The target was a protein of the nuclear transport factor 2 family; the sequence used may represent a single domain of it. Its binding site spanned helices, strands and loops, where acidic side chains lay among aromatic residues and prolines.

Target sequence: MSSTEDVLDHHLDAFGAQDMEENLKDYGEDSVLITHSDVFRGIDEIEGAFEAFFEEFDHSDTELSVDRKVIEGDVAYITWNAETPENVYEFATDTFLIRDGAIETQTLGAVVSPKD

Starting binder, an antibody Fv: VH: EVQLQESGPSLVKPSQTLSLTCSVTGDSIRFLGWSWIRKFPGNKLEYMGYIDVLGTINYHPSLKSRISITRDTSKNQYYLQLNSVTTEDTATYYCASHNGRVWGAGTTVTVSS VL: DIVLTQSPATLSVTPGDSVSLSCRASQSVSGRLHWYQQKSHESPRLLIKYASTLESGIPSRFSGSGSGTDFTLSINSVETEDFGMYFCQQTLNGQYTFGGGTKLEIK

Backbone model:
């Protein structure tokens, strides 16, 4: 049985490697991803969202740093920043509700500035 | 199969606003970034800007003061507005996926009195 | 602004010839250089991404090479369907630009 932190760490590793197959193992059929601009319901829509994220982040020039990690029961919380070839993520935060070894709900908010 | 189609006026008067719509079929626009590109007479291509899956917008610096790119995910459409057009904005306008893999057929817009 | 200079402006060849098209960037683009083909009355078509990666569905006679500021699109044994315009595009730092194009035409 994976702990909340084990699921979070696997998610961070899968995202860092841009490994879709491993990334999706952390989600259930009815998982929900909520961003500051949209809601992705179910694993097919979540996969679509991560295809876009991976396309942006999967470059040798990408820098990604997790600044804070908090585990409180079933809830995981991170803040992070990044620089991709296209954007600067000045501040971003995710909250994860993790139950039965899977991400049930994830939120994402970010301050994103396009690079000039 | 994802398909894109531009629509809007073929003739716009100087100083007016050019408004174009890109209608997307075959997949949701929520899952990709989307761009506007134009081709001037003489075969010069100019990248105008894009909107990504998080709603982040990037515009070509020369257009930044007069361009707007927006999307409506419920209609599966995204839009270009270009304010204060001049005859130098006469071009064929394309919508395209940001990764460059899918393009619309293009729509020619003439700016003339 | 990163300027992409393509040469030659026009290249006249006979089908079966092998050709190379040049794209030179005013500063390094870190391999974020892509090649498009545009035939008359058609939309651009992506051929090569990230300098050397062939896009799915593109014939293997197309190849790309180069890094930094100097990039080359090669066509091995030009076919009649290959005539048209070729553009390079750079995508460094969100400020995308295209080269001026090379016209590949029948001799």
């Amino acid at each position: 049985m994976s702990s909340t932190e084990d699921v979070l760490d696997h998610h961070l590793d899968a995202f860092g490697a841009q490994d879709m197959e491993e990334n999706l193992k952390d989600y259930g059929e009815d998982s929900v991803l909520i961003t500051h601009s949209d809601v992705f319901r179910g694993i097919d829509e979540i996969e679509g969202a991560f295809e876009a994220f991976f396309e942006e982040f999967d470059h040798s020039d990408t820098e990604l740093s997790v600044d804070r990690k908090v585990i409180e029961g079933d809830v995981a919380y991170i803040t992070w920043n990044a620089e991709t070839p296209e954007n600067v993520y000045e501040f971003a935060t995710d909250t994860f509700l993790i139950r039965d070894g899977a991400i049930e709900t994830q939120t994402l908010g970010a301050v994103v500035s396009p690079k000039d | 199969e994802v398909q894109l189609q531009e629509s809007g006026p073929s003739l716009v008067k100087p100083s007016q606003t050019l408004s174009l719509t890109c209608s997307v079929t075959g997949d949701s626009i929520r899952f990709l970034g989307w761009s506007w590109i134009r081709k001037f007479p003489g075969n010069k291509l100019e990248y105008m800007g894009y909107i990504d899956v998080l709603g982040t917008i990037n515009y070509h610096p020369s257009l930044k003061s007069r361009i707007s790119i927006t999307r409506d995910t419920s209609k599966n459409q995204y839009y270009l507005q270009l304010n204060s057009v001049t005859t130098e904005d006469t071009a064929t306008y394309y919508c395209a996926s940001h990764n460059g893999r899918v393009w619309g057929a293009g729509t020619t817009v003439t700016v003339s009195s | 602004d990163i300027v992409l200079t393509q040469s030659p402006a026009t290249l006249s060849v006979t089908p079966g010839d092998s050709v190379s098209l040049s794209c030179r960037a005013s500063q390094s683009v870190s391999g974020r250089l892509h090649w498009y083909q545009q035939k008359s009355h058609e939309s651009p078509r992506l051929l090569i991404k990230y300098a050397s990666t062939l896009e799915s569905g593109i014939p293997s006679r197309f190849s790309g090479s180069g890094s930094g500021t100097d990039f080359t699109l090669s066509i091995n044994s030009v076919e009649t369907e290959d005539f048209g315009m070729y553009f390079c595009q750079q995508t460094l730092n969100g400020q995308y630009t295209f080269g001026g194009g090379t016209k590949l035409e029948i001799k």

Binder residues are marked VH or VL and numbered sequentially along each chain, not by an antibody scheme. Every structure and every judgment of binding came from prediction, and none was measured. Each design was made from, and compared with, the best one up to that point, called the parent sequence.

## Design 1: VH F31S and VL G94R

The swaps VH F31S and VL G94R were made together. VH F31, in CDR-H1, had rested against target F40, E45 and G48, while VL G94, in CDR-L3, had shared a backbone hydrogen bond with target P85. Compared with the parent sequence, the pair was predicted to reduce affinity greatly, and it was dropped.

The variant could not be placed reliably on the target. Serine may have given up useful nonpolar surface, or arginine may have crowded a position that previously had no side chain, but the effects could not be separated.

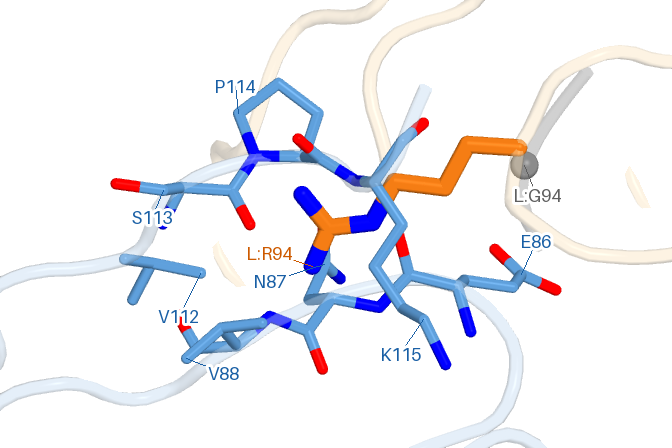
VL G94R overlaid on the parent pose near target E86, P114 and K115, with the old residue in gray, the new side chain in orange and target residues in blue. Here and below, any dashes link polar atoms that lie close in one sampled model; the discussion ignores those that don't recur across predictions.

## Design 2: VL R32N and VL N93V

VL R32N replaced a CDR-L1 arginine that hydrogen-bonded to target H59 and touched P85. VL N93V replaced a CDR-L3 asparagine that lay against target K115, hydrogen-bonded to it, and paired its backbone with that of target P85. With these swaps, the design likely ranked far below the parent sequence as a binder, and neither was kept.

No dependable binding geometry emerged. Asparagine lacks the reach and charge of arginine, and valine has no polar side-chain group, so either swap could have weakened the light chain's hold.

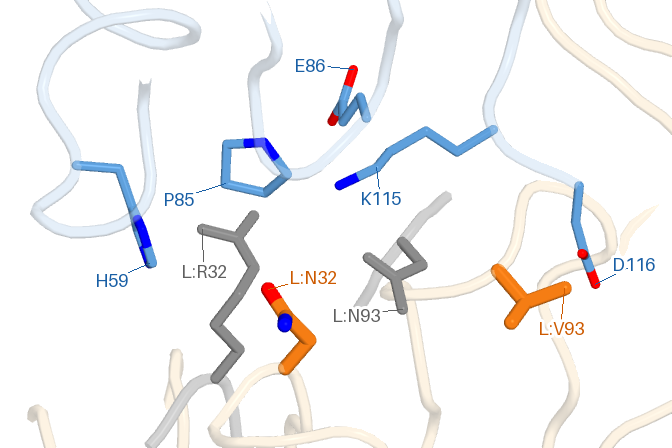
VL R32N and VL N93V, shown with target H59, P85, E86, K115 and D116.

## Design 3: VH N58Y and VH H98K

This design combined VH N58Y in CDR-H2 with VH H98K in CDR-H3. The asparagine had touched target P114 and hydrogen-bonded to the backbone of K115; the histidine had contacted target E86 and hydrogen-bonded to it. The swaps left the Fv a stronger predicted binder, and both entered the parent sequence.

VH K98 formed a salt bridge with target E86, whereas VH Y58 found no consistent partner. Elsewhere, VH K64 lost its salt bridge to target D116, VH R30 its packing against target D38, and VH V53 its contact with target F53. A full positive charge beside E86 plausibly outweighed these losses, although neither swap was tested alone.

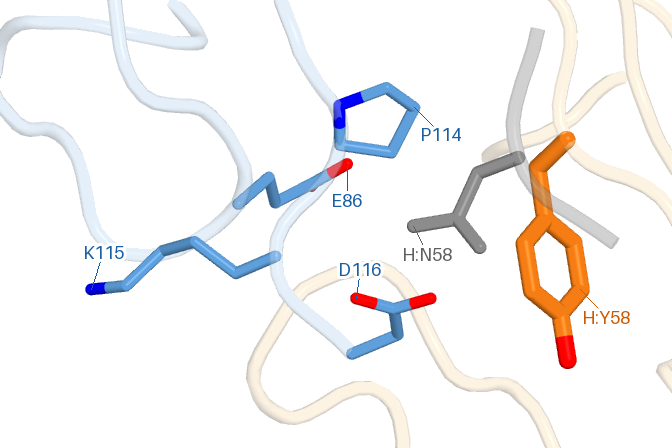
VH N58Y, shown with target E86, P114, K115 and D116.

## Design 4: VL N93L

In the new parent sequence, VL N93 lay against target K115 and made backbone hydrogen bonds with target P85 and K115. After the swap VL N93L, the Fv was expected to bind much less readily, so asparagine stayed.

The modelled complex was too uncertain to show new contacts. Leucine is close to asparagine in size, which suggested that this position depended on polarity or on the loop shape that asparagine permits.

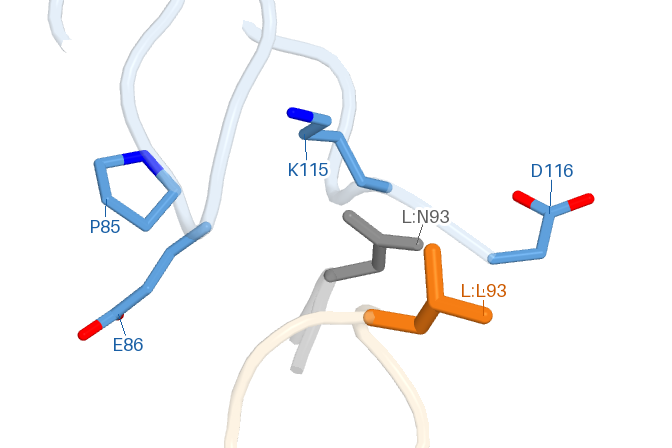
VL N93L beside target P85, E86, K115 and D116.

## Design 5: VH R30Y

VH R30Y replaced a CDR-H1 arginine that formed salt bridges with target D38 and E45, hydrogen-bonded to the backbone of V39 and leaned on F40. Relative to the parent sequence, the swap was predicted to lower affinity sharply and was discarded.

No trustworthy pose was found. A neutral, rigid ring probably could not stand in for a flexible, positive side chain between the target's carboxylates.

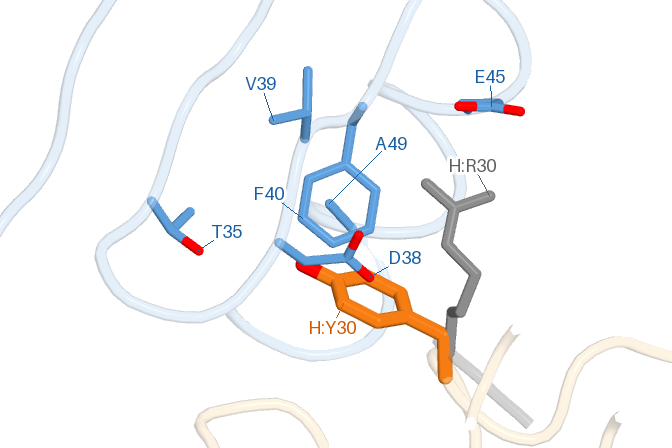
VH R30Y superimposed on the parent pose, with target D38, V39, F40 and E45.

## Design 6: VL R32K and VL Y96M

VL R32K and VL Y96M both altered partners of target E86. VL R32 had formed a salt bridge with it while touching target P85, and VL Y96, in CDR-L3, had hydrogen-bonded to it. With this pair, the design likely fell far below the parent sequence as a binder, and it was set aside.

Its position on the target was unresolved. Methionine lacks the tyrosine hydroxyl, and lysine keeps the charge of arginine without its broad hydrogen-bonding group. Either change might have disturbed the network around E86.

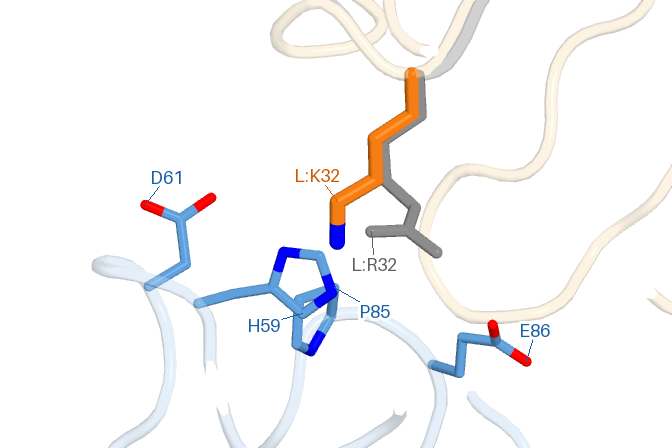
VL R32K laid over the parent pose, with target H59, D61, P85 and E86.

## Design 7: VH R30K

VH R30K exchanged the arginine that bridged target D38 and E45, bonded to the V39 backbone and touched F40. The swap made the Fv a much stronger predicted binder and was carried forward.

Lysine kept the salt bridge to target E45, the hydrogen bond to V39 and the contact with F40. It now packed against target D38, whose salt bridge passed to the framework residue VH R71, while VH V53 lost a backbone hydrogen bond to target S37. The slimmer cation may have suited this acidic patch by leaving room for VH R71 to take part.

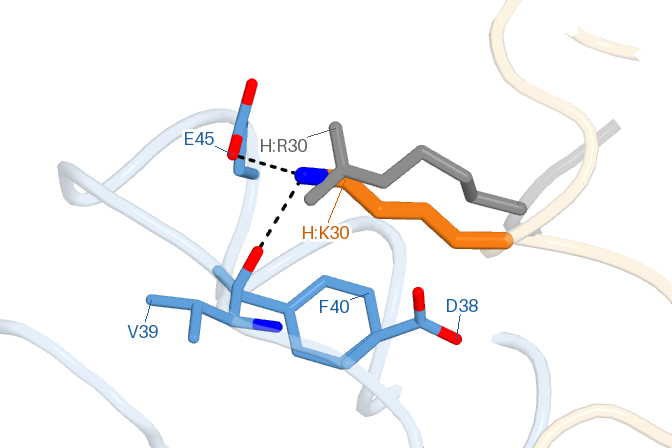
VH R30K among target D38, V39, F40 and E45.

## Design 8: VL G94Y

VL G94Y placed a large ring where glycine now only grazed target P85 and E86. So changed, the Fv was expected to bind far less readily than the parent sequence, and glycine was retained.

The prediction gave no settled complex. As with arginine in design 1, there may have been too little room, or the loop may have needed the backbone freedom of glycine. Sparse contact had not meant that the position was free to vary.

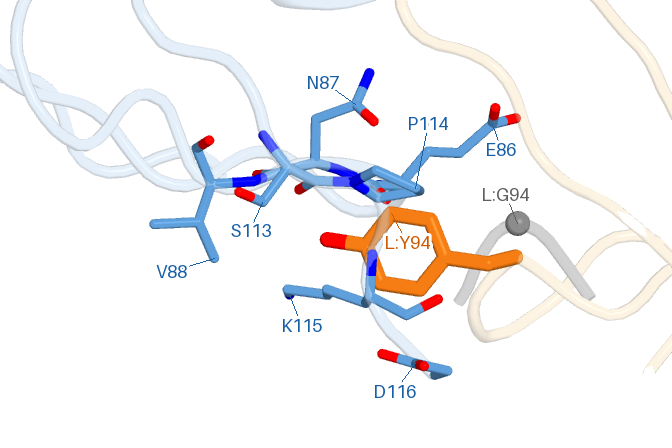
VL G94Y overlaid on the parent pose, with target E86, N87, P114 and K115.

## Design 9: VH F31I

VH F31I put a branched aliphatic side chain in place of the ring that lay against target F40, E45 and G48. Compared with the parent sequence, the swap was predicted to reduce affinity, and it was not adopted.

Isoleucine still touched target F40 and G48 but no longer reached E45. New contacts from VH V53 to target F40 and F53, and from VL Y50 to target H59, did not compensate. The flat ring probably covered this surface better, since a helical glycine such as target G48 leaves a shallow platform.

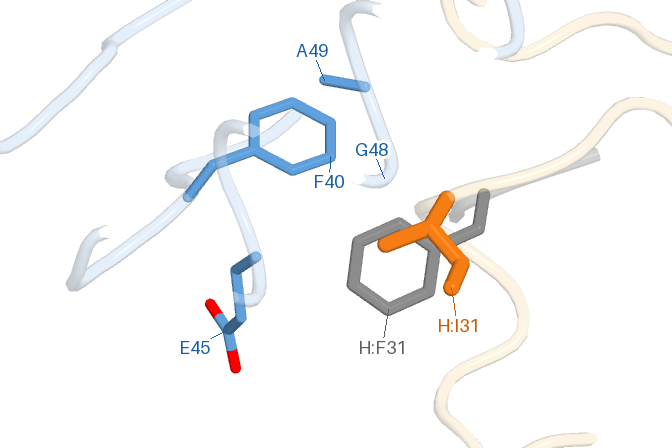
VH F31I beside target F40, E45, G48 and A49.

## Design 10: VH F31L

VH F31L replaced the same phenylalanine, the partner of target F40, E45 and G48. With leucine, the design likely ranked far beneath the parent sequence as a binder, so phenylalanine remained.

No reliable contacts could be assigned. Together with the isoleucine result, this suggested that hydrophobicity alone was insufficient and that aromatic shape mattered. The contacts did not explain why leucine fared worse than isoleucine.

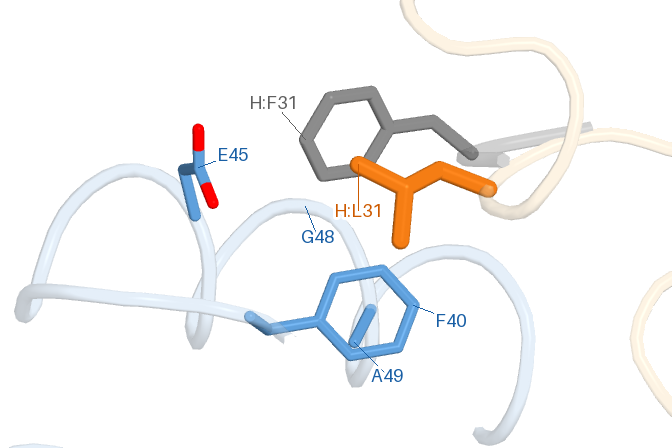
VH F31L superimposed on the parent pose, with target F40, E45, G48 and A49.

## Design 11: VH K30S

VH K30S shortened the side chain that paired with target E45, bonded to the V39 backbone and lay along D38 and F40. The swap left a much weaker predicted binder and was rejected.

The model could not dock this variant convincingly. Serine can form hydrogen bonds, but it presumably lacked both the length to span the patch and the charge to complement it.

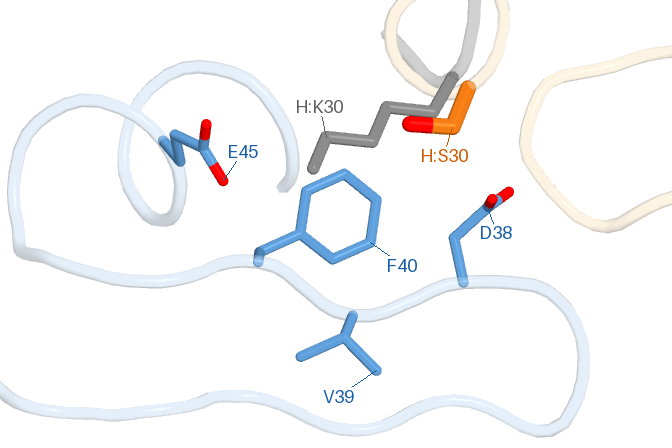
VH K30S laid over the parent pose, with target D38, V39, F40 and E45.

## Design 12: VH K30W and VH D52K

VH K30W removed the lysine that engaged target D38, V39, F40 and E45, while VH D52K reversed a CDR-H2 charge that sat close to the similarly charged target E56. Carrying both, the Fv was expected to bind much less readily, and the parent sequence stood.

No well-defined pose resulted. Charge reversal might in principle have relieved repulsion from E56, but any benefit could have been masked by losing the cation at VH position 30. The effect of VH D52K itself therefore remained unknown.

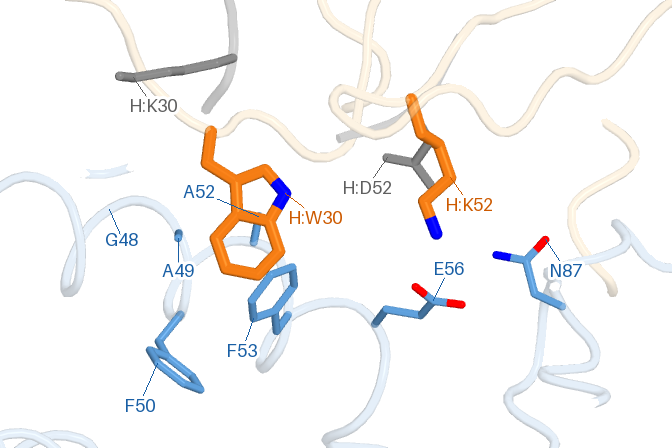
VH K30W and VH D52K overlaid on the parent pose, with target A49, A52, F53, E56 and N87.

## Design 13: VH K30H

VH K30H put an imidazole ring in place of the lysine that paired with target E45 and contacted D38, V39 and F40. Against the parent sequence, it was predicted to cut affinity severely, and lysine was kept.

The arrangement of the complex was again uncertain. Histidine is shorter than lysine and mostly uncharged at neutral pH. Like tyrosine and serine, it pointed to a need for both reach and positive charge here.

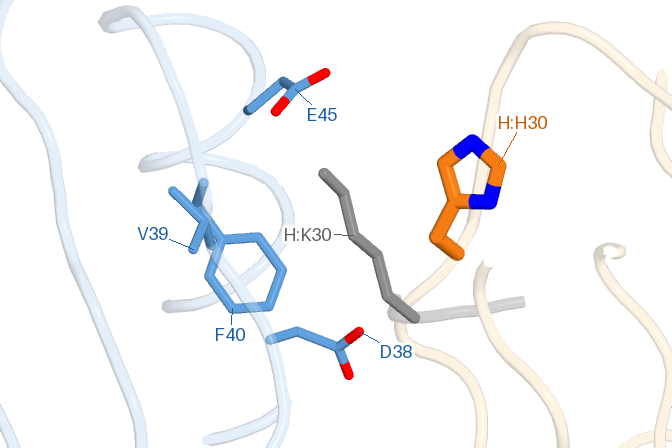
VH K30H superimposed on the parent pose, with target D38, V39, F40 and E45.

## Design 14: VH T56N

VH T56N changed a CDR-H2 threonine that nestled against target V112 and P114. With asparagine, the design likely ranked far below the parent sequence as a binder, and the swap was dropped.

Asparagine kept the contact with target V112 but lost P114, and VL Y96 no longer packed against target E86. Contacts appeared between VH V53 and target F53, VH L54 and target Y89, and VL Y50 and target H59, without rescuing the design. The methyl group of threonine probably suited the nonpolar valine and proline better than an amide did.

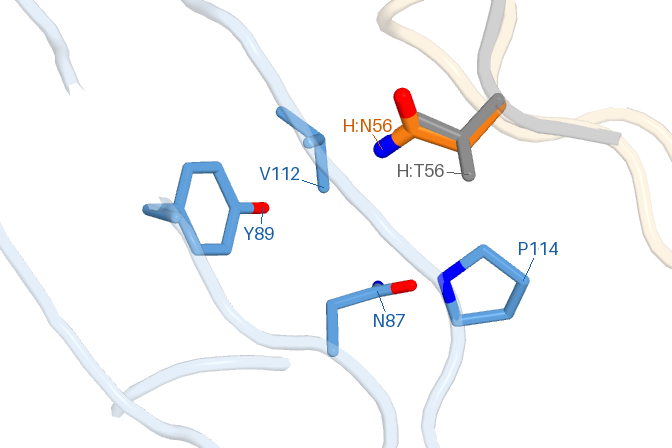
VH T56N, shown with target N87, Y89, V112 and P114.

## Design 15: VH Y50W

VH Y50W enlarged a CDR-H2 ring that only brushed target E86, N87 and P114 in the parent sequence. The swap left the Fv a stronger predicted binder and was retained.

Tryptophan settled against target P114. In addition, VH D52 gained a hydrogen bond to target N87, VL R32 gained one to target H59, and VL Y50 came to rest on that histidine. Aromatic faces pack well against proline, so the larger ring may have filled a gap and helped seat the surrounding loops.

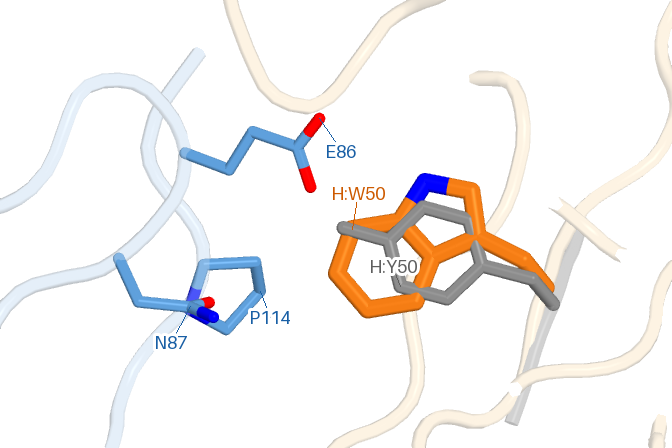
VH Y50W beside target E86, N87 and P114.

## The resulting interface

Design 15 was the best overall. It carried VH R30K, Y50W, N58Y and H98K with an unchanged VL, and it was predicted to bind far better than the starting Fv.

Final sequence: VH: EVQLQESGPSLVKPSQTLSLTCSVTGDSIKFLGWSWIRKFPGNKLEYMGWIDVLGTIYYHPSLKSRISITRDTSKNQYYLQLNSVTTEDTATYYCASKNGRVWGAGTTVTVSS VL: DIVLTQSPATLSVTPGDSVSLSCRASQSVSGRLHWYQQKSHESPRLLIKYASTLESGIPSRFSGSGSGTDFTLSINSVETEDFGMYFCQQTLNGQYTFGGGTKLEIK

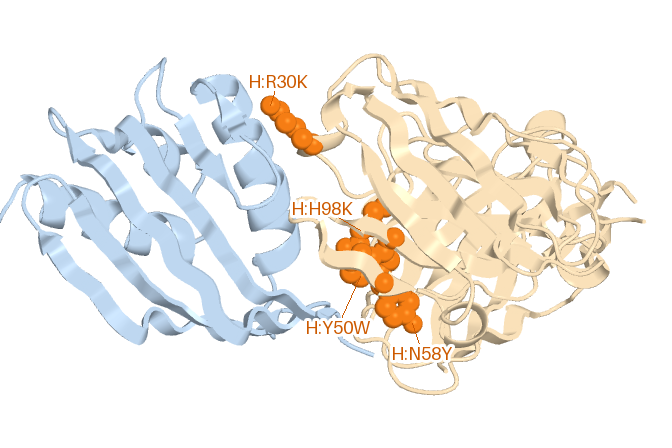
The whole final complex, with the target in pale blue, the binder in pale orange and the side chains that differ from the start as orange spheres.

The predictions favored long, positive side chains opposite the target's acidic patches. At target D38 and E45, they preferred lysine at VH position 30, supported by VH R71. Around target E86, the favored arrangement combined the charges of VH K98 and VL R32 with the hydroxyl of VL Y96, although these positions were changed only in paired swaps.

On the nonpolar surfaces, the predictions favored the ring of VH F31 against target F40 and G48, the larger ring of VH W50 against target P114, and the compact VH T56 against target V112 and P114. VH Y58 also touched P114 in the final model, and VH L54, never varied, lay against target T35, H36 and F53. Beside target K115, a small polar residue and a glycine, VL N93 and G94, were best left in place.

The changes to avoid, by the same predictions, were neutral or short residues at VH position 30, aliphatic replacements for VH F31, an amide at VH position 56, a hydrophobic side chain at VL position 93 and bulk at VL position 94.